The target is a DUF2520 domain-containing protein from Flavobacteriales, and the sequence used may be a single domain of it.

Target sequence: MHLAAIISNNFTNFLFSLSKELTDSKNLDFNILKPLIKETVNKIHKLDPINAQTGPARRNDKNIMKMHLEMLDDKNTISLYKTISDMIKDKYGN

The binder is a nanobody, and residues in both chains are numbered sequentially from the first one shown. Starting binder sequence: QVQLQESGGGLVQAGGSLRLSCAASGSILDIDLLTWYRQAPGKQREWVATMFPFGSIYYASSVEGRFTLSRDNAKNTVYLQMNSLKPEDTAVYYCNLFRRNTNYWGQGTQVTVSS

The predicted pose of the binder on its target:
Amino acid sequence: MHLAAIISNNFTNFLFSLSKELTDSKNLDFNILKPLIKETVNKIHKLDPINAQTGPARRNDKNIMKMHLEMLDDKNTISLYKTISDMIKDKYGN
Amino acid sequence: QVQLQESGGGLVQAGGSLRLSCAASGSILDIDLLTWYRQAPGKQREWVATMFPFGSIYYASSVEGRFTLSRDNAKNTVYLQMNSLKPEDTAVYYCNLFRRNTNYWGQGTQVTVSS
């Protein structure tokens, strides 16, 4: 139970922090992402998480994923992007 | 280089409507984000509305239901329809296009809502 809460709450908040660092580094307002974050959380009240997954790894859009990796500068963030993308691709048979 | 020019601002009474336009000097088909911001005197710039890739549109809670973001790709123009205007909507409104890690800004248009 506690491990699941660490992933769903603590790690998720860390990903928000990475998103803020990325928007700050691109001179974008992090507030742009807040409605998207709210929708992502709200979907889980209506859908099983497996049925709510979106994004280029879900769609196997290799060109978009390559472009995103080229936009990243931090070595750890690049590694994280690749790892999560690969896990999503494996989950959905890509 | 994309150049942006806002227009459509002015003085309007509370409850009124205005349509802001943001004309781009080039194509807006490959823009990553299309955003309106506003800044009232003595306050920080505030996010108003954004169109994401594939057409998803989100609004700040203070304007949701009253403002509508749209685009005309043939005219390379972004619009903000502002209805049921309130004195607290008084601000300089800025158009922003984000493309390939670059922000493009207009000069802003003044909106003043009198009670």

Every structure and outcome described here is computed by a structure prediction model; no assay has measured any of them.

### Mutant 1: T35W and N101D

This mutant pairs T35W in CDR1 with N101D in CDR3, and it ranks worse than the starting design, which remains the baseline. In the baseline, binder T35 only grazes target I32, while N101 hydrogen-bonds to target K26 and packs against K26 and M71. The mutant's pose is too uncertain to show what replaces these contacts. An acidic D101 might be expected to suit the positively charged K26, so charge does not explain the result, and the two edits cannot be separated.

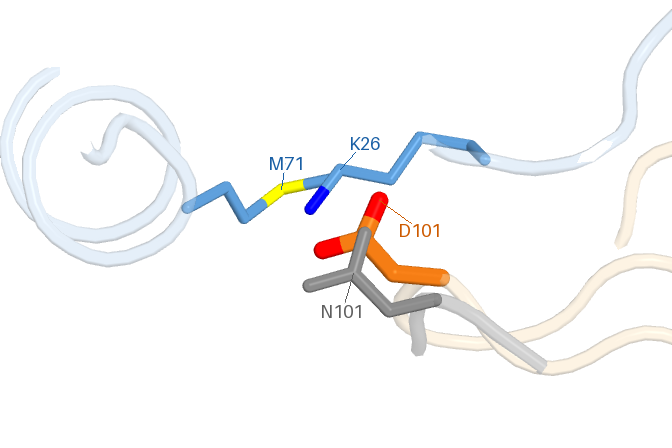
N101D near target K26 and M71, with the old side chain gray, the new one orange and the target blue, the variant being laid onto the earlier design's pose. Only one of the repeated predictions is pictured each time, with dashes for its possible hydrogen bonds; only those that persist from model to model count as bonds in the text.

### Mutant 2: N103S

The single edit N103S, in CDR3, lowers predicted affinity, so the baseline is unchanged. The side chain of binder N103 hydrogen-bonds to the backbone of target K26. Serine is also polar, but it is shorter, and a likely reason for the loss is that it cannot replace asparagine's reach. The model gives no reliable pose to confirm this.

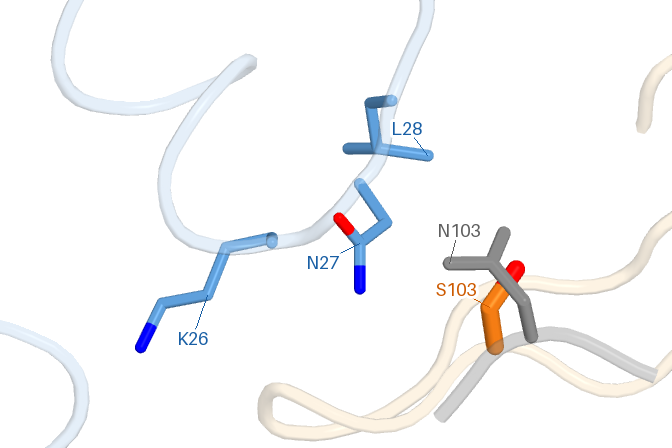
N103S beside target K26, N27 and L28.

### Mutant 3: F54G and S56K

Two CDR2 edits, F54G and S56K, together outperform the baseline in silico and are carried forward. Binder F54 had only a marginal contact with target R59, and G54 has no lasting one. S56 touched nothing consistently, whereas K56 forms a salt bridge with target E39. Opposite charges pairing up is a plausible source of the gain, but this mutant alone cannot divide the credit between the edits.

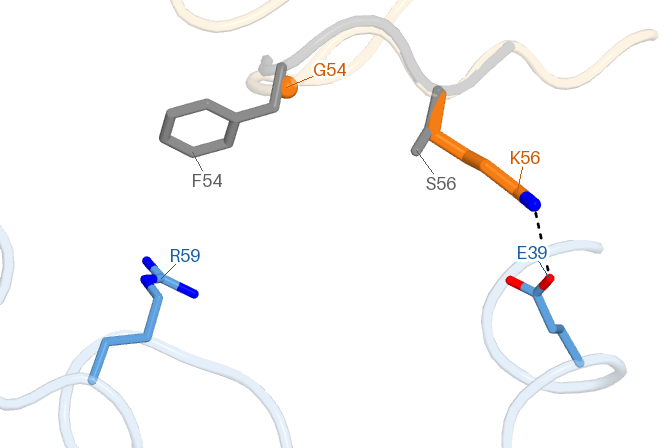
F54G and S56K, with target E39 and R59.

### Mutant 4: F52D

F52D, in CDR2, is predicted to be strongly deleterious, and the baseline stays in place. Binder F52 packs against target I32 and L33, two hydrophobic residues. Aspartate puts a negative charge where a greasy aromatic ring had been, which probably suits these neighbors badly. The mutant's own contacts cannot be read, because its predicted pose is not trustworthy.

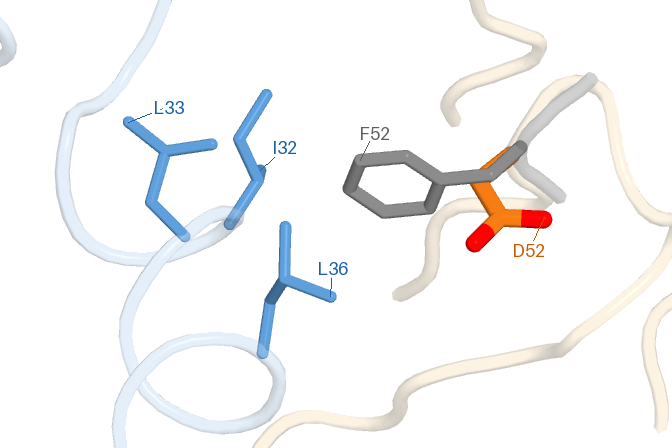
F52D facing target I32, L33 and L36.

### Mutant 5: L33I

The CDR1 edit L33I is predicted to be roughly neutral, and it is not carried forward. Binder L33 packs on target L28, a contact that I33 does not hold steadily. Elsewhere in CDR1, though, binder I31 now packs on target M67. One hydrophobic contact gained for one lost may be why the ranking hardly moves.

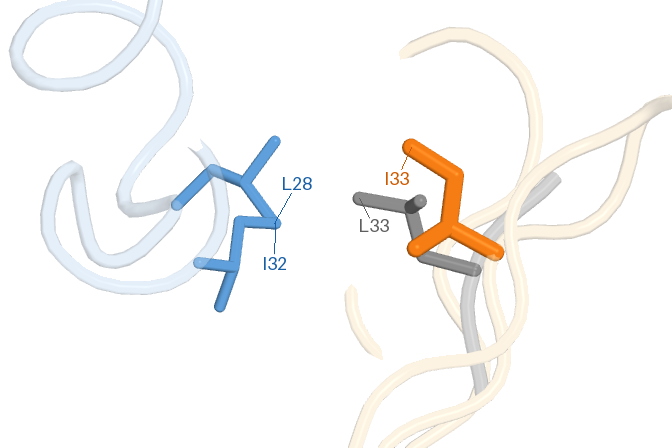
L33I near target L28 and I32.

### Mutant 6: Y58W and N101Q

Y58W in CDR2, combined with N101Q in CDR3, sends predicted affinity down sharply; the baseline is kept. There, binder Y58 packs on target P35 and L36 and hydrogen-bonds to E39, while N101 hydrogen-bonds to K26 and packs on K26 and M71. Tryptophan is aromatic but bulkier than tyrosine, and glutamine is longer than asparagine, so size may matter at either position. With both changed and no dependable pose, the cause stays open.

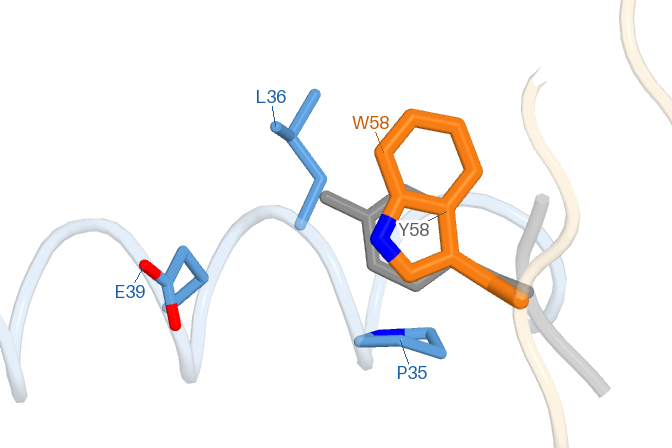
Y58W near target P35, L36 and E39.

### Mutant 7: I31L

With the single CDR1 edit I31L, the design ranks better and becomes the new baseline. Binder I31 had no lasting contact with the target; L31 packs on target M67. Both side chains are hydrophobic and of similar size, so the difference probably lies in leucine's shape, which lets it meet the methionine. There is one apparent drawback: binder K56 now sits close to target K43, which carries the same charge.

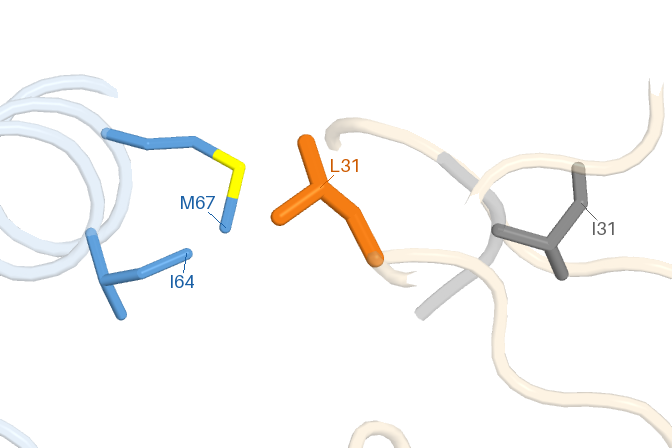
I31L near target I64 and M67, with the old binder laid onto the new pose.

### Mutant 8: Y58Q

Y58Q changes one CDR2 residue, and the mutant ranks far worse than the baseline, which is retained. Binder Y58 combines packing on target P35 and L36 with a hydrogen bond to E39. Glutamine is polar enough to hydrogen-bond but has no aromatic ring, so the loss of hydrophobic packing is a reasonable suspect. No partner edit clouds the result, although the new pose is too uncertain to inspect.

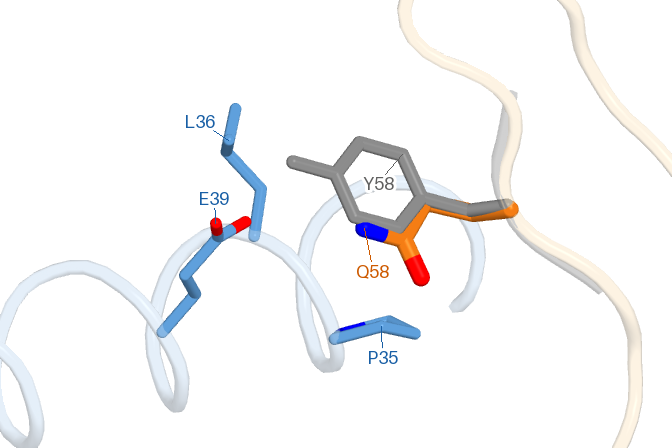
Y58Q near target P35, L36 and E39.

### Mutant 9: T102S

T102S, in CDR3, is predicted to be about neutral, and the baseline does not change. Neither T102 nor S102 makes a lasting contact with the target, which fits the flat result. The one recorded difference is away from the edit: binder K56 no longer lies near the like-charged target K43, with no clear effect on the ranking.

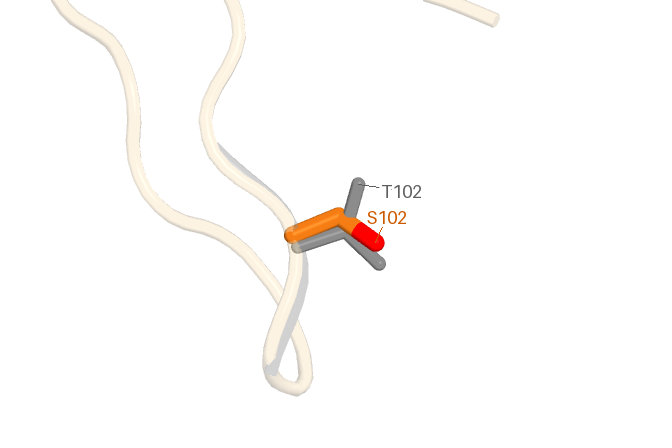
T102S, with no target residue close enough to be drawn.

### Mutant 10: L33Y

Predicted affinity falls steeply with L33Y in CDR1, and the baseline holds. Locally the edit looks harmless: Y33 still packs on target L28 and adds I32, and binder N103 gains a hydrogen bond to the backbone of target N27. But binder L31 loses target M67, and binder W47 loses target N31. Tyrosine's greater bulk may disturb these neighbors, though the contacts only partly account for so large a drop.

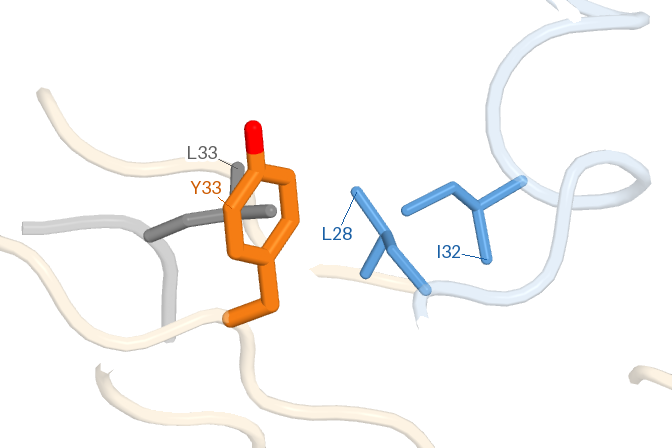
L33Y near target L28 and I32.

### Mutant 11: Y58F and N101I

Y58F in CDR2 and N101I in CDR3 together are predicted to be strongly deleterious, so neither is adopted. F58 keeps an aromatic ring but lacks the hydroxyl, and so cannot make the hydrogen bond to target E39 through its side chain. I101 likewise cannot replace the side-chain hydrogen bond from N101 to target K26. Lost polar contacts are a likely common thread, but the pose is unreliable and the edits' effects are not separated.

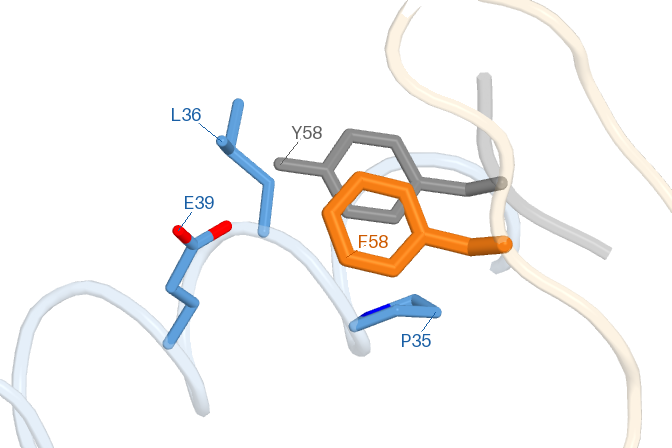
Y58F near target P35, L36 and E39.

### Mutant 12: L33G and F52Y

L33G in CDR1 with F52Y in CDR2 underperforms the baseline by a wide margin in silico. In the baseline, binder L33 packs on target L28, and binder F52 packs on target I32 and L33. Glycine has no side chain with which to cover L28, which may account for part of the loss. How much belongs to Y52 cannot be told from this pair, and the model offers no firm pose. The baseline is unchanged.

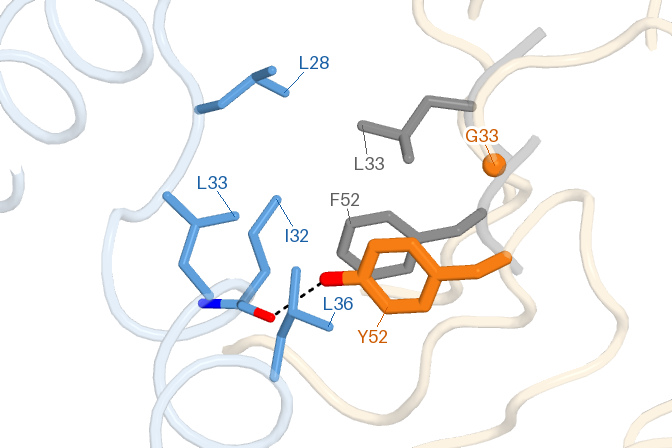
L33G and F52Y, with target L28, I32, L33 and L36.

### Mutant 13: T35I

T35I, a single CDR1 edit, is predicted to be beneficial and gives a new baseline. Binder T35 only skimmed target I32, whereas I35 packs on it. Swapping a partly polar side chain for a larger hydrophobic one plausibly suits this isoleucine. Two framework residues of the binder also gain contacts with target D29: Y37 hydrogen-bonds to its backbone, and W47 packs against it.

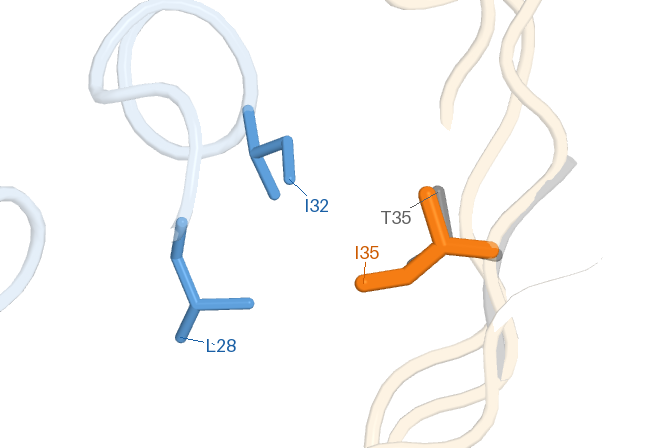
T35I near target L28 and I32.

### Mutant 14: G54F

Restoring phenylalanine in CDR2 with G54F leaves the ranking about the same, and the baseline keeps G54. F54 now packs on target I64, where G54 had no steady partner, but binder W47 loses its packing on target D29. These changes may offset each other. The result also suggests that F54G contributed little to the earlier gain shared with S56K, although L31 and I35 have since changed the background.

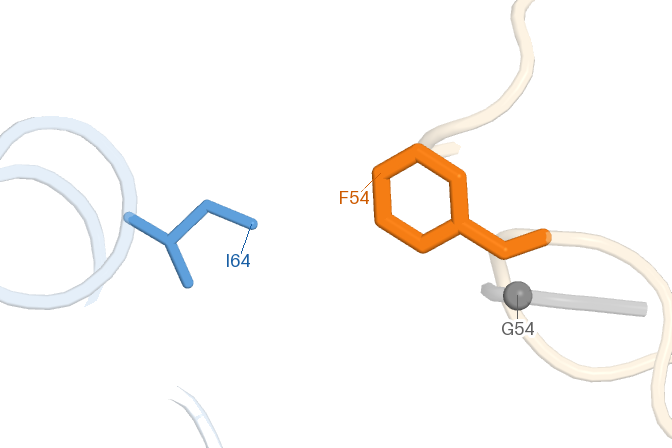
G54F near target I64.

### Mutant 15: F52W and K56S

With F52W and K56S, both in CDR2, the design ranks worse, and the baseline stays. W52 still packs on target I32 and L33 and adds L36, so contact there grows. S56, however, gives up the salt bridge to target E39, and binder Y37 and W47 lose their contacts with D29. The missing charge pair is a plausible cause, but the larger ring at position 52 could also contribute.

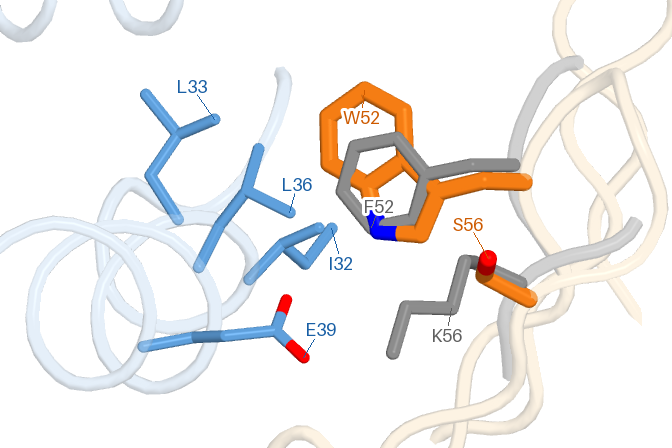
F52W and K56S, with target I32, L33, L36 and E39.

### Mutant 16: F52Y

F52Y alone is predicted to be deleterious, and F52 remains in the baseline. On paper the interface improves: Y52 keeps its packing on target I32 and L33, adds L36, and hydrogen-bonds to the backbone of I32. The listed contacts therefore do not explain the lower ranking. It is a useful warning that more contacts need not mean stronger predicted binding.

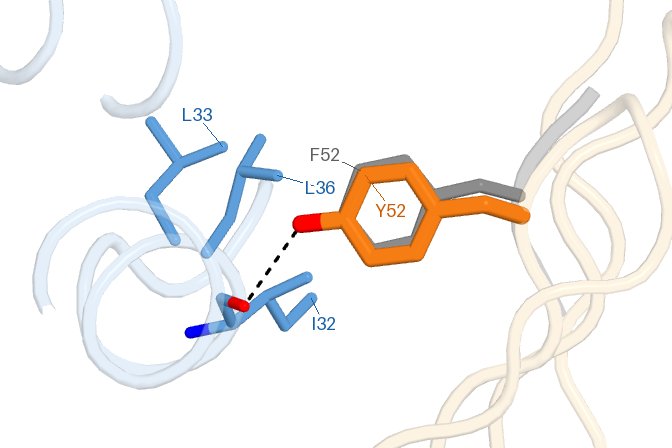
F52Y near target I32, L33 and L36.

### Mutant 17: I35N and R100K

I35N in CDR1 and R100K in CDR3 together cause a large drop in predicted affinity, and the baseline stands. N35 merely brushes target I32, where I35 packed. K100 loses both the packing on target M67 and the salt bridge to E70 that R100 made, and binder Y37 loses its hydrogen bond to the backbone of D29. Lysine keeps the positive charge, so charge alone evidently does not secure the contact with E70. The two effects remain entangled.

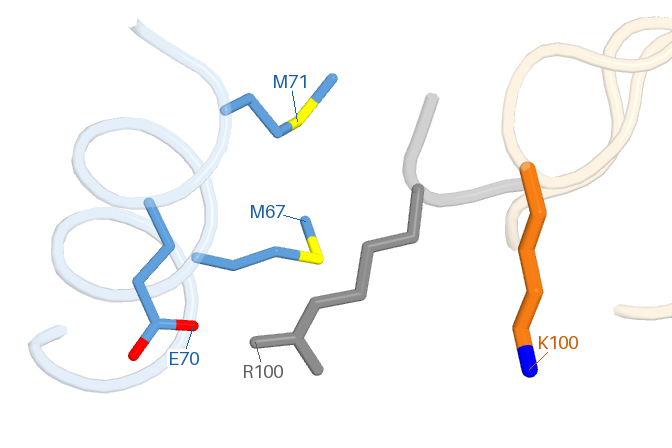
R100K near target M67, E70 and M71.

### Mutant 18: I35D and Y58G

I35D in CDR1 plus Y58G in CDR2 ranks far worse than the baseline, which is again retained. D35 places a charge beside hydrophobic target I32, while G58 has no side chain to pack on target P35 and L36 or to hydrogen-bond with E39. Either change could plausibly hurt; the pair does not reveal which matters more, and the predicted pose is too doubtful to help.

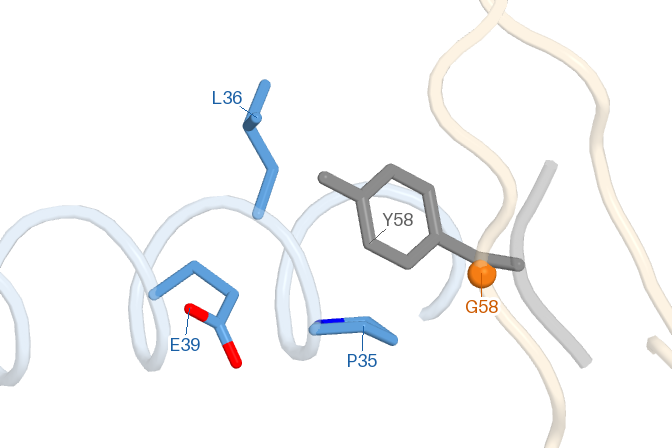
Y58G near target P35, L36 and E39.

### The final design

The overall best is the baseline set by T35I, which carries I31L, T35I, F54G and S56K. It ranks far better than the starting design, though the model is only moderately confident in its interface.

Final binder sequence: QVQLQESGGGLVQAGGSLRLSCAASGSILDLDLLIWYRQAPGKQREWVATMFPGGKIYYASSVEGRFTLSRDNAKNTVYLQMNSLKPEDTAVYYCNLFRRNTNYWGQGTQVTVSS

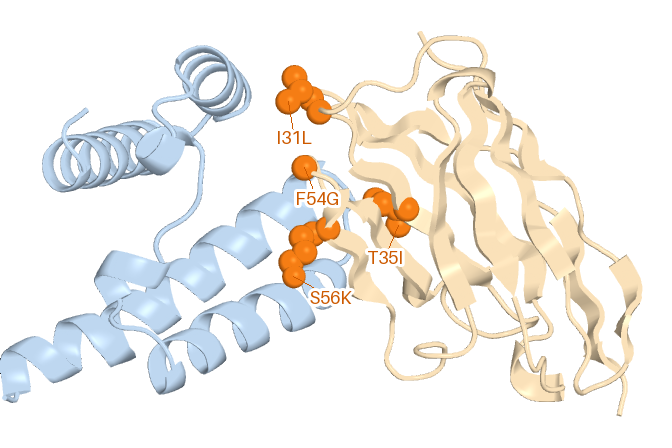
The whole final complex, with the target pale blue, the binder pale orange and the side chains that differ from the start as orange spheres.

### What this target wants from a binder

The predictions favor a hydrophobic center with polar and charged contacts around it. For the target's I32 and L33, they favor phenylalanine at binder position 52: aspartate and tyrosine each rank lower alone, and tryptophan does so alongside K56S. Isoleucine at 35 outperforms threonine against I32, while tryptophan, asparagine and aspartate there appear only in losing pairs. Leucine at 31 suits M67. At 33, leucine and isoleucine rank alike, but tyrosine is costly.

Tyrosine at 58 looks especially important, since it both packs on P35 and L36 and hydrogen-bonds to E39. All four replacements rank far lower, though only glutamine was tested alone. Asparagine at 103 is favored over serine for reaching the backbone of K26. Asparagine at 101 also appears worth keeping, but its replacements always came with another edit.

For charge, lysine at 56 pairs with E39 and arginine at 100 with E70; the evidence for both comes from paired edits. Positions 54 and 102 seem tolerant of the changes tried. What the predictions advise against is a negative charge facing I32 and L33, the loss of tyrosine at 58, and judging an edit only by the number of contacts it adds.